The target was an acyl carrier protein from Paenibacillus: MTEEQVKEKLRAIISEAIEIDEFDDNDEFIRDLGVDSMMTIEIVSRIEKAFKVTIPENSLSEFRDLQHTSRAMSIILKQHELVK

The starting binder was a nanobody: DVQLVESGGGLVQAGGSLRVSCAASGRTDGTAAYGWFRQAPGKEREFVAAIDTSDDSTYYADSVKGRFTISRDSAKNTVYLQMNSLKPEDTAVYYCAAVVIDYDYDLGHDVISRYWGQGTQVTVSS

Predicted structure:
Amino acid sequence: MTEEQVKEKLRAIISEAIEIDEFDDNDEFIRDLGVDSMMTIEIVSRIEKAFKVTIPENSLSEFRDLQHTSRAMSIILKQHELVK
Amino acid sequence: DVQLVESGGGLVQAGGSLRVSCAASGRTDGTAAYGWFRQAPGKEREFVAAIDTSDDSTYYADSVKGRFTISRDSAKNTVYLQMNSLKPEDTAVYYCAAVVIDYDYDLGHDVISRYWGQGTQVTVSS
Repeated sequence: MTEEQVKEKLRAIISEAIEIDEFDDNDEFIRDLGVDSMMTIEIVSRIEKAFKVTIPENSLSEFRDLQHTSRAMSIILKQHELVK
Repeated sequence: DVQLVESGGGLVQAGGSLRVSCAASGRTDGTAAYGWFRQAPGKEREFVAAIDTSDDSTYYADSVKGRFTISRDSAKNTVYLQMNSLKPEDTAVYYCAAVVIDYDYDLGHDVISRYWGQGTQVTVSS
């Protein structure tokens, strides 16, 4: 998957979970979009299921907005591929 | 850091009840939410229930609504999952999770941290 394909898949998951149809790639999930702790649990779980990977706990610091999350996920997916 | 230890799993007959517990220790004052997840053999881990520590509001997966109740005892730093009307498909390892949200002054934004327990086995026989 390209990084842009990753971003759009993430946008769909996050948009559905927070019930906001459109948001900026740089809108912060917590500060700007009102994501709370319970939404965080759901969003991360949905992402892991959709991409069939386990997100390393030390990668969650990058999950601040869609742009940073997309970059972090692309790295995780590339690392998953390199095992092959 | 938050440490989580689940207990109370076991074997129960279909239609029965069981309560699992999650003892939290360490940096518990900063925990924003606790959750229960479960993973059956050969399946992905799935969300079961969550509780917000600020107001004790709760959220449930559709598959468990009306049968499971999440609760907490803040004095004991313990989270519970009461499971009623159990079905064989509820058989899984049940994991407790904690979510901490802190503002990081060096990064200039909120940072999400997630911690897991070791899990407790729940087996529902027909």

The site was largely helical, with a hydrophobic patch (target I30, M38 and I41) beside polar S37 and T40 and acidic E48 and E57. All three binder CDRs met it, as did framework F37, F47 and W116. Numbering is sequential along each chain and follows no antibody scheme. Every structure and outcome here came from computation, and none from experiment.

## Step 1: A32N

The predicted affinity conferred by A32N exceeded that of the parent, the best design so far. This CDR1 position kept its backbone hydrogen bond to target S37, and the longer asparagine also packed against that serine. The added contact may have outweighed the loss of a hydrogen bond from binder D52 to the same residue. A32N was carried forward.

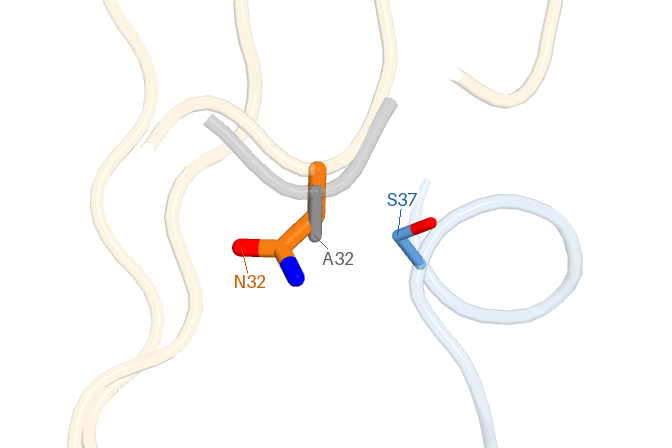
A32N beside target S37, with the old side chain gray, the new one orange and target residues blue. Each close-up shows one of several predicted models, with close polar atoms joined by dashes; only those that persist from model to model count as bonds in the text.

## Step 2: N32V+A50I+Y59H+V111N

This combination greatly weakened predicted affinity. In the parent, these positions, spread over all three CDRs, contacted target S37, M38 and I41, E42, and S61, respectively. The variant could not be placed reliably on the target, so the cause remained unclear, and the parent was kept.

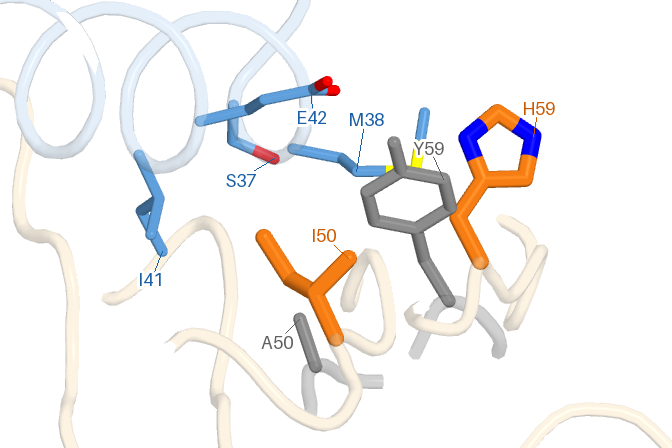
A50I and Y59H with target S37, M38, I41 and E42.

## Step 3: N32L+S57G+Y59L+I112M

The binder carrying these replacements was predicted to underperform the parent by a wide margin. Binder N32 and Y59 had met target S37 and E42, binder S57 had grazed target M38, and I112 in CDR3 had rested on target I30 and T40. No dependable complex emerged to show which change mattered, and the set was discarded.

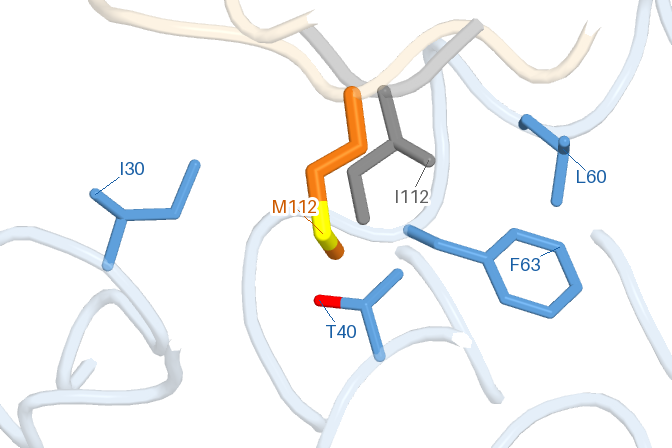
I112M with target I30, T40, L60 and F63.

## Step 4: S57N

According to the structural model, S57N left binding about the same. Serine and asparagine at this CDR2 position both only brushed target M38, which probably explains why exchanging these polar side chains mattered little. The parent was kept.

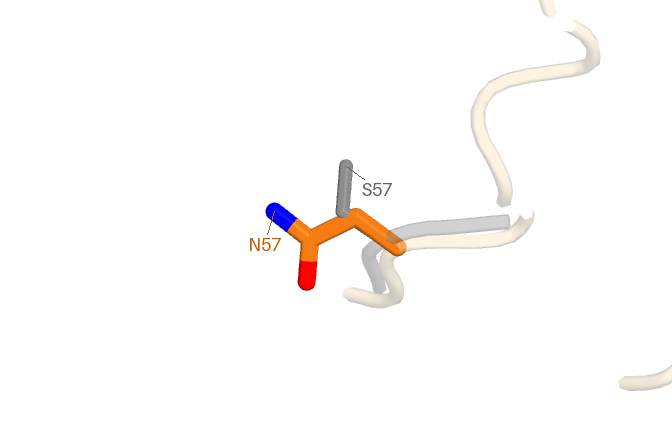
S57N, with no target residue close enough to be drawn.

## Step 5: D52N+V99L+D110P+R114M

The predicted affinity conferred by this set trailed that of the parent. Binder positions 52 and 110 still packed against target M38 and I30, while L99 in CDR3 reached target S37 and T40 as well as I41. R114M exchanged salt bridges with target E48 and E57, and a hydrogen bond to the I55 backbone, for hydrophobic contact with target V44 and L60.

Elsewhere, binder R45 paired with target E48, and binder G108 and W116 gained backbone hydrogen bonds to target R31 and E57. The contacts did not readily explain the decline, and the parent stood.

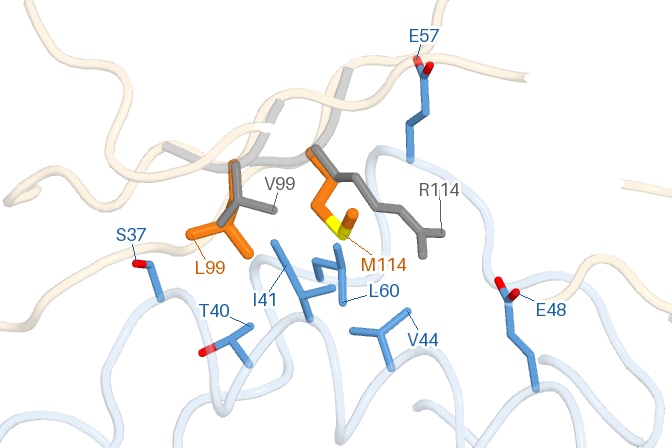
R114M and V99L with target S37, T40, I41, V44, E48, E57 and L60.

## Step 6: D110N+R114M

This CDR3 pair improved predicted affinity. N110 kept the contact with target I30 while shedding a negative charge. M114 again gave up the polar bonds of arginine to lie against target V44 and L60, and framework R45 formed a salt bridge with target E48. Binder F37 and V99 gained contacts with target S45 and S37, while binder I112 lost its packing against target T40.

Methionine plausibly suited the nonpolar surface while another arginine took over pairing with the acid, although neither replacement was tested alone. Both were carried forward.

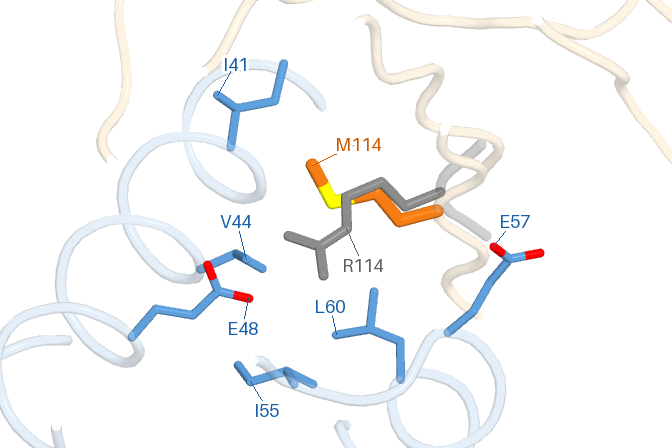
R114M with target I41, V44, E48, I55, E57 and L60.

## Step 7: N32S+A50S+I51T+V99A

The binder carrying this set fell far short of the parent in predicted binding. S32 hydrogen-bonded to target S37, S50 met target I41 as well as M38, and position 51 stayed marginal. Shortening V99 removed its contact with target T40, and binder I101 lost its packing against target I30 and S37. A loosened CDR3 may have cost more than was recovered by new contacts from binder A33 and I112 to target M38 and T40. The set was dropped.

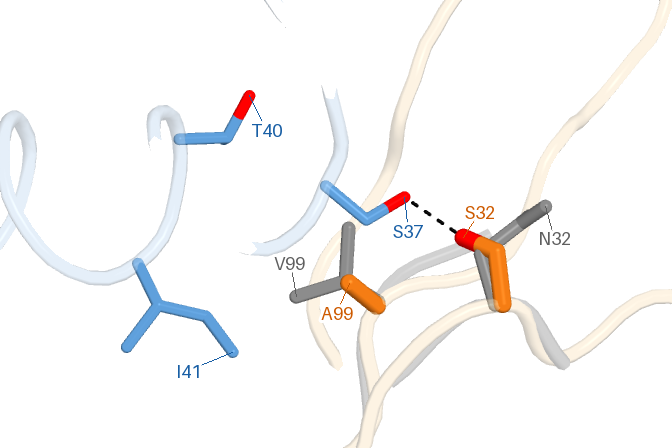
V99A and N32S with target S37, T40 and I41.

## Step 8: A50E

According to the model, A50E sharply decreased binding. This CDR2 alanine had sat against target M38, and the variant had no reliable binding geometry. Glutamate probably forced both bulk and charge into a close, hydrophobic contact. Alanine was retained.

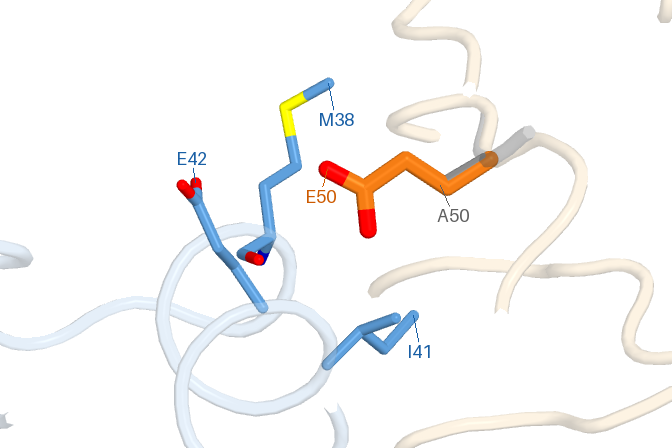
A50E with target M38, I41 and E42.

## Step 9: V99L

The predicted affinity conferred by V99L roughly equalled that of the parent. Leucine covered the same target residues as valine: S37, T40 and I41. Binder I112 regained target T40, while binder I101 lost target D36. The position apparently tolerated a slightly larger aliphatic group without profiting from it, and valine stayed.

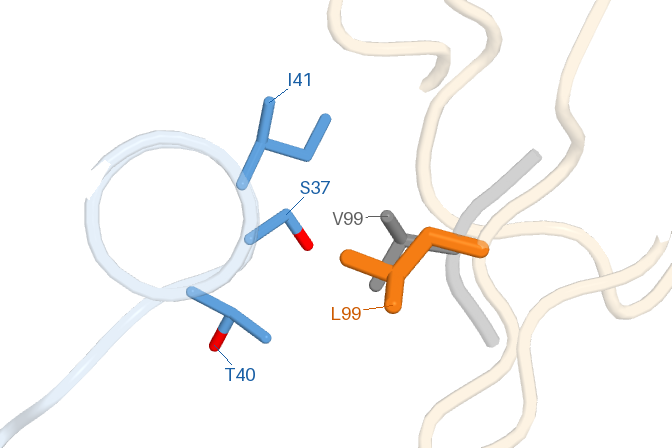
V99L with target S37, T40 and I41.

## Step 10: Y34P+D52L+S57T+I101W

Together these replacements severely weakened predicted affinity. Binder I101 had packed against target I30, D36 and S37, and binder D52 against target M38, whereas positions 34 and 57 made little or no contact. The variant gave no trustworthy complex. Tryptophan may have crowded the interface, or proline may have distorted the binder's backbone, but the effects could not be separated. The parent was kept.

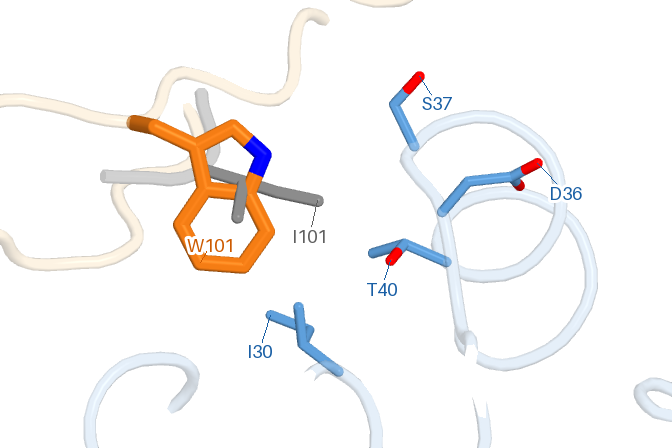
I101W, laid onto the earlier design's pose, with target I30, D36, S37 and T40.

## Step 11: A33H

The binder carrying A33H was predicted to bind far less well than the parent. This CDR1 alanine had only lightly touched target S37, M38 and I41, yet with histidine the binder could not be positioned with confidence. The light contact probably marked a space too narrow for a ring. Alanine stayed.

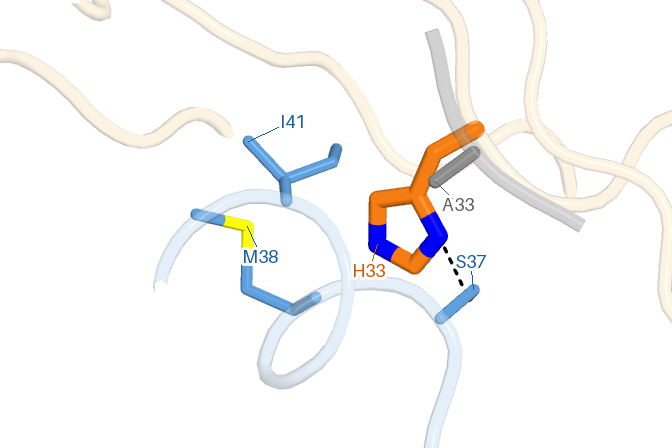
A33H with target S37, M38 and I41.

## Step 12: I112F

In the model, I112F decreased binding. Isoleucine had packed against target I30, and phenylalanine added target F29 and T40, but neighbouring binder V111 lost its contact with target S61. The ring may have won its own contacts at the expense of the loop's overall fit. It was not adopted.

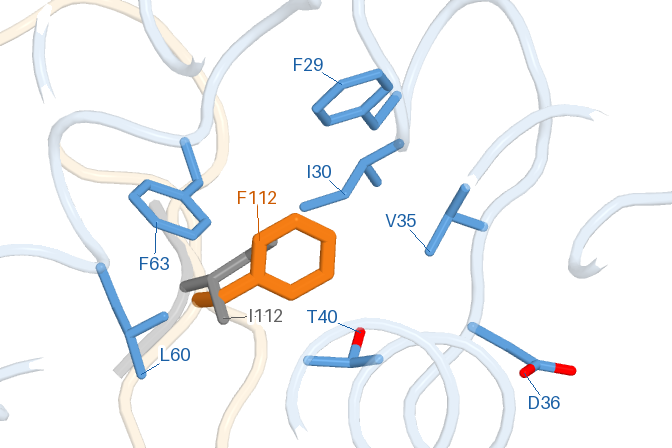
I112F with target F29, I30, V35, D36, T40, L60 and F63.

## Step 13: I51D+M114F

The computed affinity conferred by I51D+M114F fell below that of the parent. F114 kept target V44 and L60 and added T40 and I41, and binder I112 also reached target T40. Position 51 in CDR2 still only grazed target M38. Aspartate there may have disturbed the binder's own packing, or the ring may have been too bulky. Neither was kept.

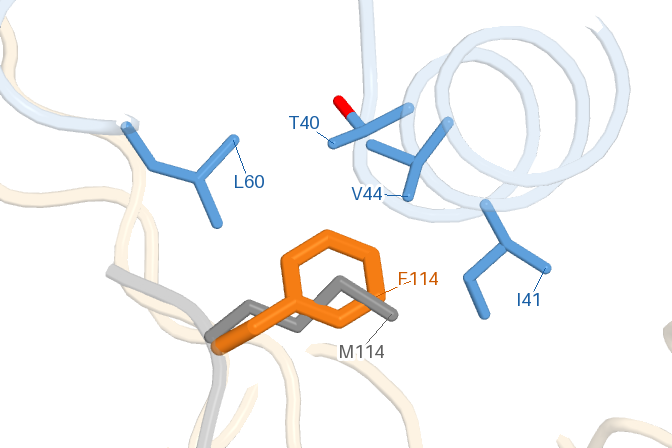
M114F with target T40, I41, V44 and L60.

## Step 14: A33Y+V111E

This pair greatly weakened predicted affinity. Binder A33 had lain close to target S37, M38 and I41, and binder V111 against target S61, but the variant's contacts could not be assigned. The result fitted the earlier suggestion that position 33 lacked room for a ring, although the new charge at 111 could also have contributed. The parent stood.

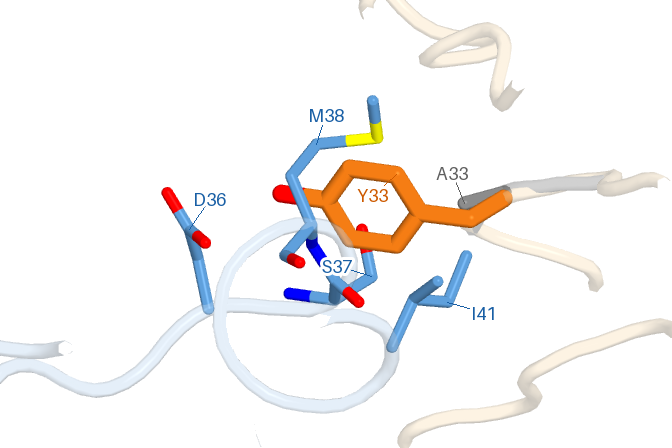
A33Y, laid onto the earlier design's pose, with target D36, S37, M38 and I41.

## Step 15: I112A

The binder carrying I112A outperformed the parent in predicted binding. Where isoleucine had pressed against target I30, alanine only skimmed target I30, T40, L60 and S61. Contacts alone did not explain the gain, but the opposite result with phenylalanine suggested that a small side chain let CDR3 settle more comfortably. I112A was carried forward.

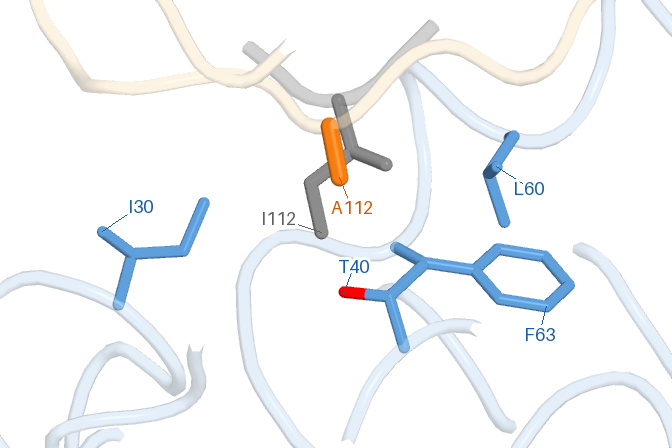
I112A with target I30, T40, L60 and F63.

## Step 16: G30S+D106S+N110P+S113Y

According to the model, this set increased binding. P110 kept the contact with target I30 and added target R31. Binder positions 30 and 106 made no consistent contact before or after, and position 113 lost a faint one with target L60. Proline may have helped by packing and by stiffening CDR3, but it was never tested alone and had also appeared in the unfavorable set of step 5. All four replacements were kept.

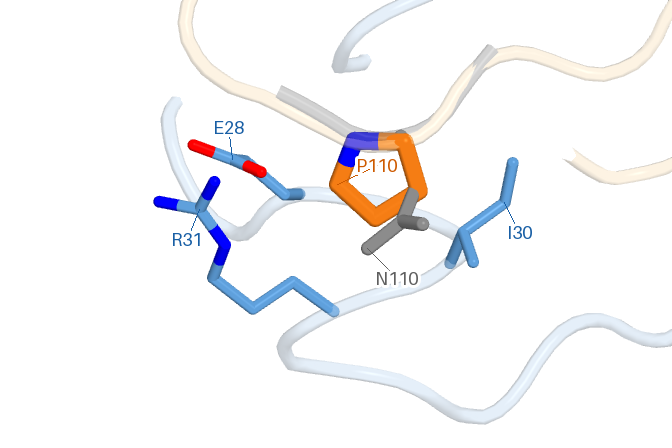
N110P with target E28, I30 and R31.

## The resulting design

The best design carried G30S+A32N+D106S+D110P+I112A+S113Y+R114M. Its interface was modelled with confidence, and it was predicted to bind far better than the starting nanobody.

Its sequence was: DVQLVESGGGLVQAGGSLRVSCAASGRTDSTNAYGWFRQAPGKEREFVAAIDTSDDSTYYADSVKGRFTISRDSAKNTVYLQMNSLKPEDTAVYYCAAVVIDYDYSLGHPVAYMYWGQGTQVTVSS

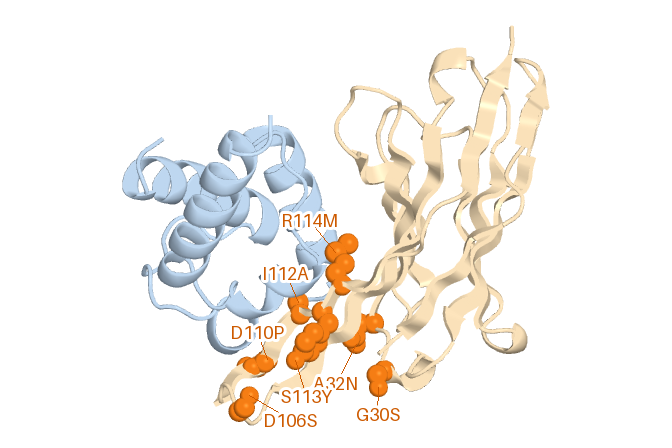
The whole final complex, with the target pale blue, the binder pale orange and side chains that differ from the start as orange spheres.

## What the predictions favored

The predictions favored a hydrophobic centre built from framework aromatics and modest loop side chains. Binder F37, F47 and V99 covered target I41, while binder A50, D52 and Y59 surrounded target M38. In CDR3, I101 and P110 met target I30, V111 met target S61, and M114 lay on target V44 and L60. Polar bonds completed the interface: framework E44 and R45 formed salt bridges with target K52 and E48, and binder G108 made a backbone hydrogen bond to target R31.

Single replacements in the binder supported asparagine at 32, alanine at 33, 50 and 112, and either valine or leucine at 99. Proline at 110 and methionine at 114 were supported only in combinations. The changes to avoid were rings at 33 or 112 and glutamate at 50, and, less certainly, a smaller residue at 99 or bulkier ones at 101 and 114. On this target, predicted binding appeared to depend more on side chains fitting the available space than on their making additional contacts.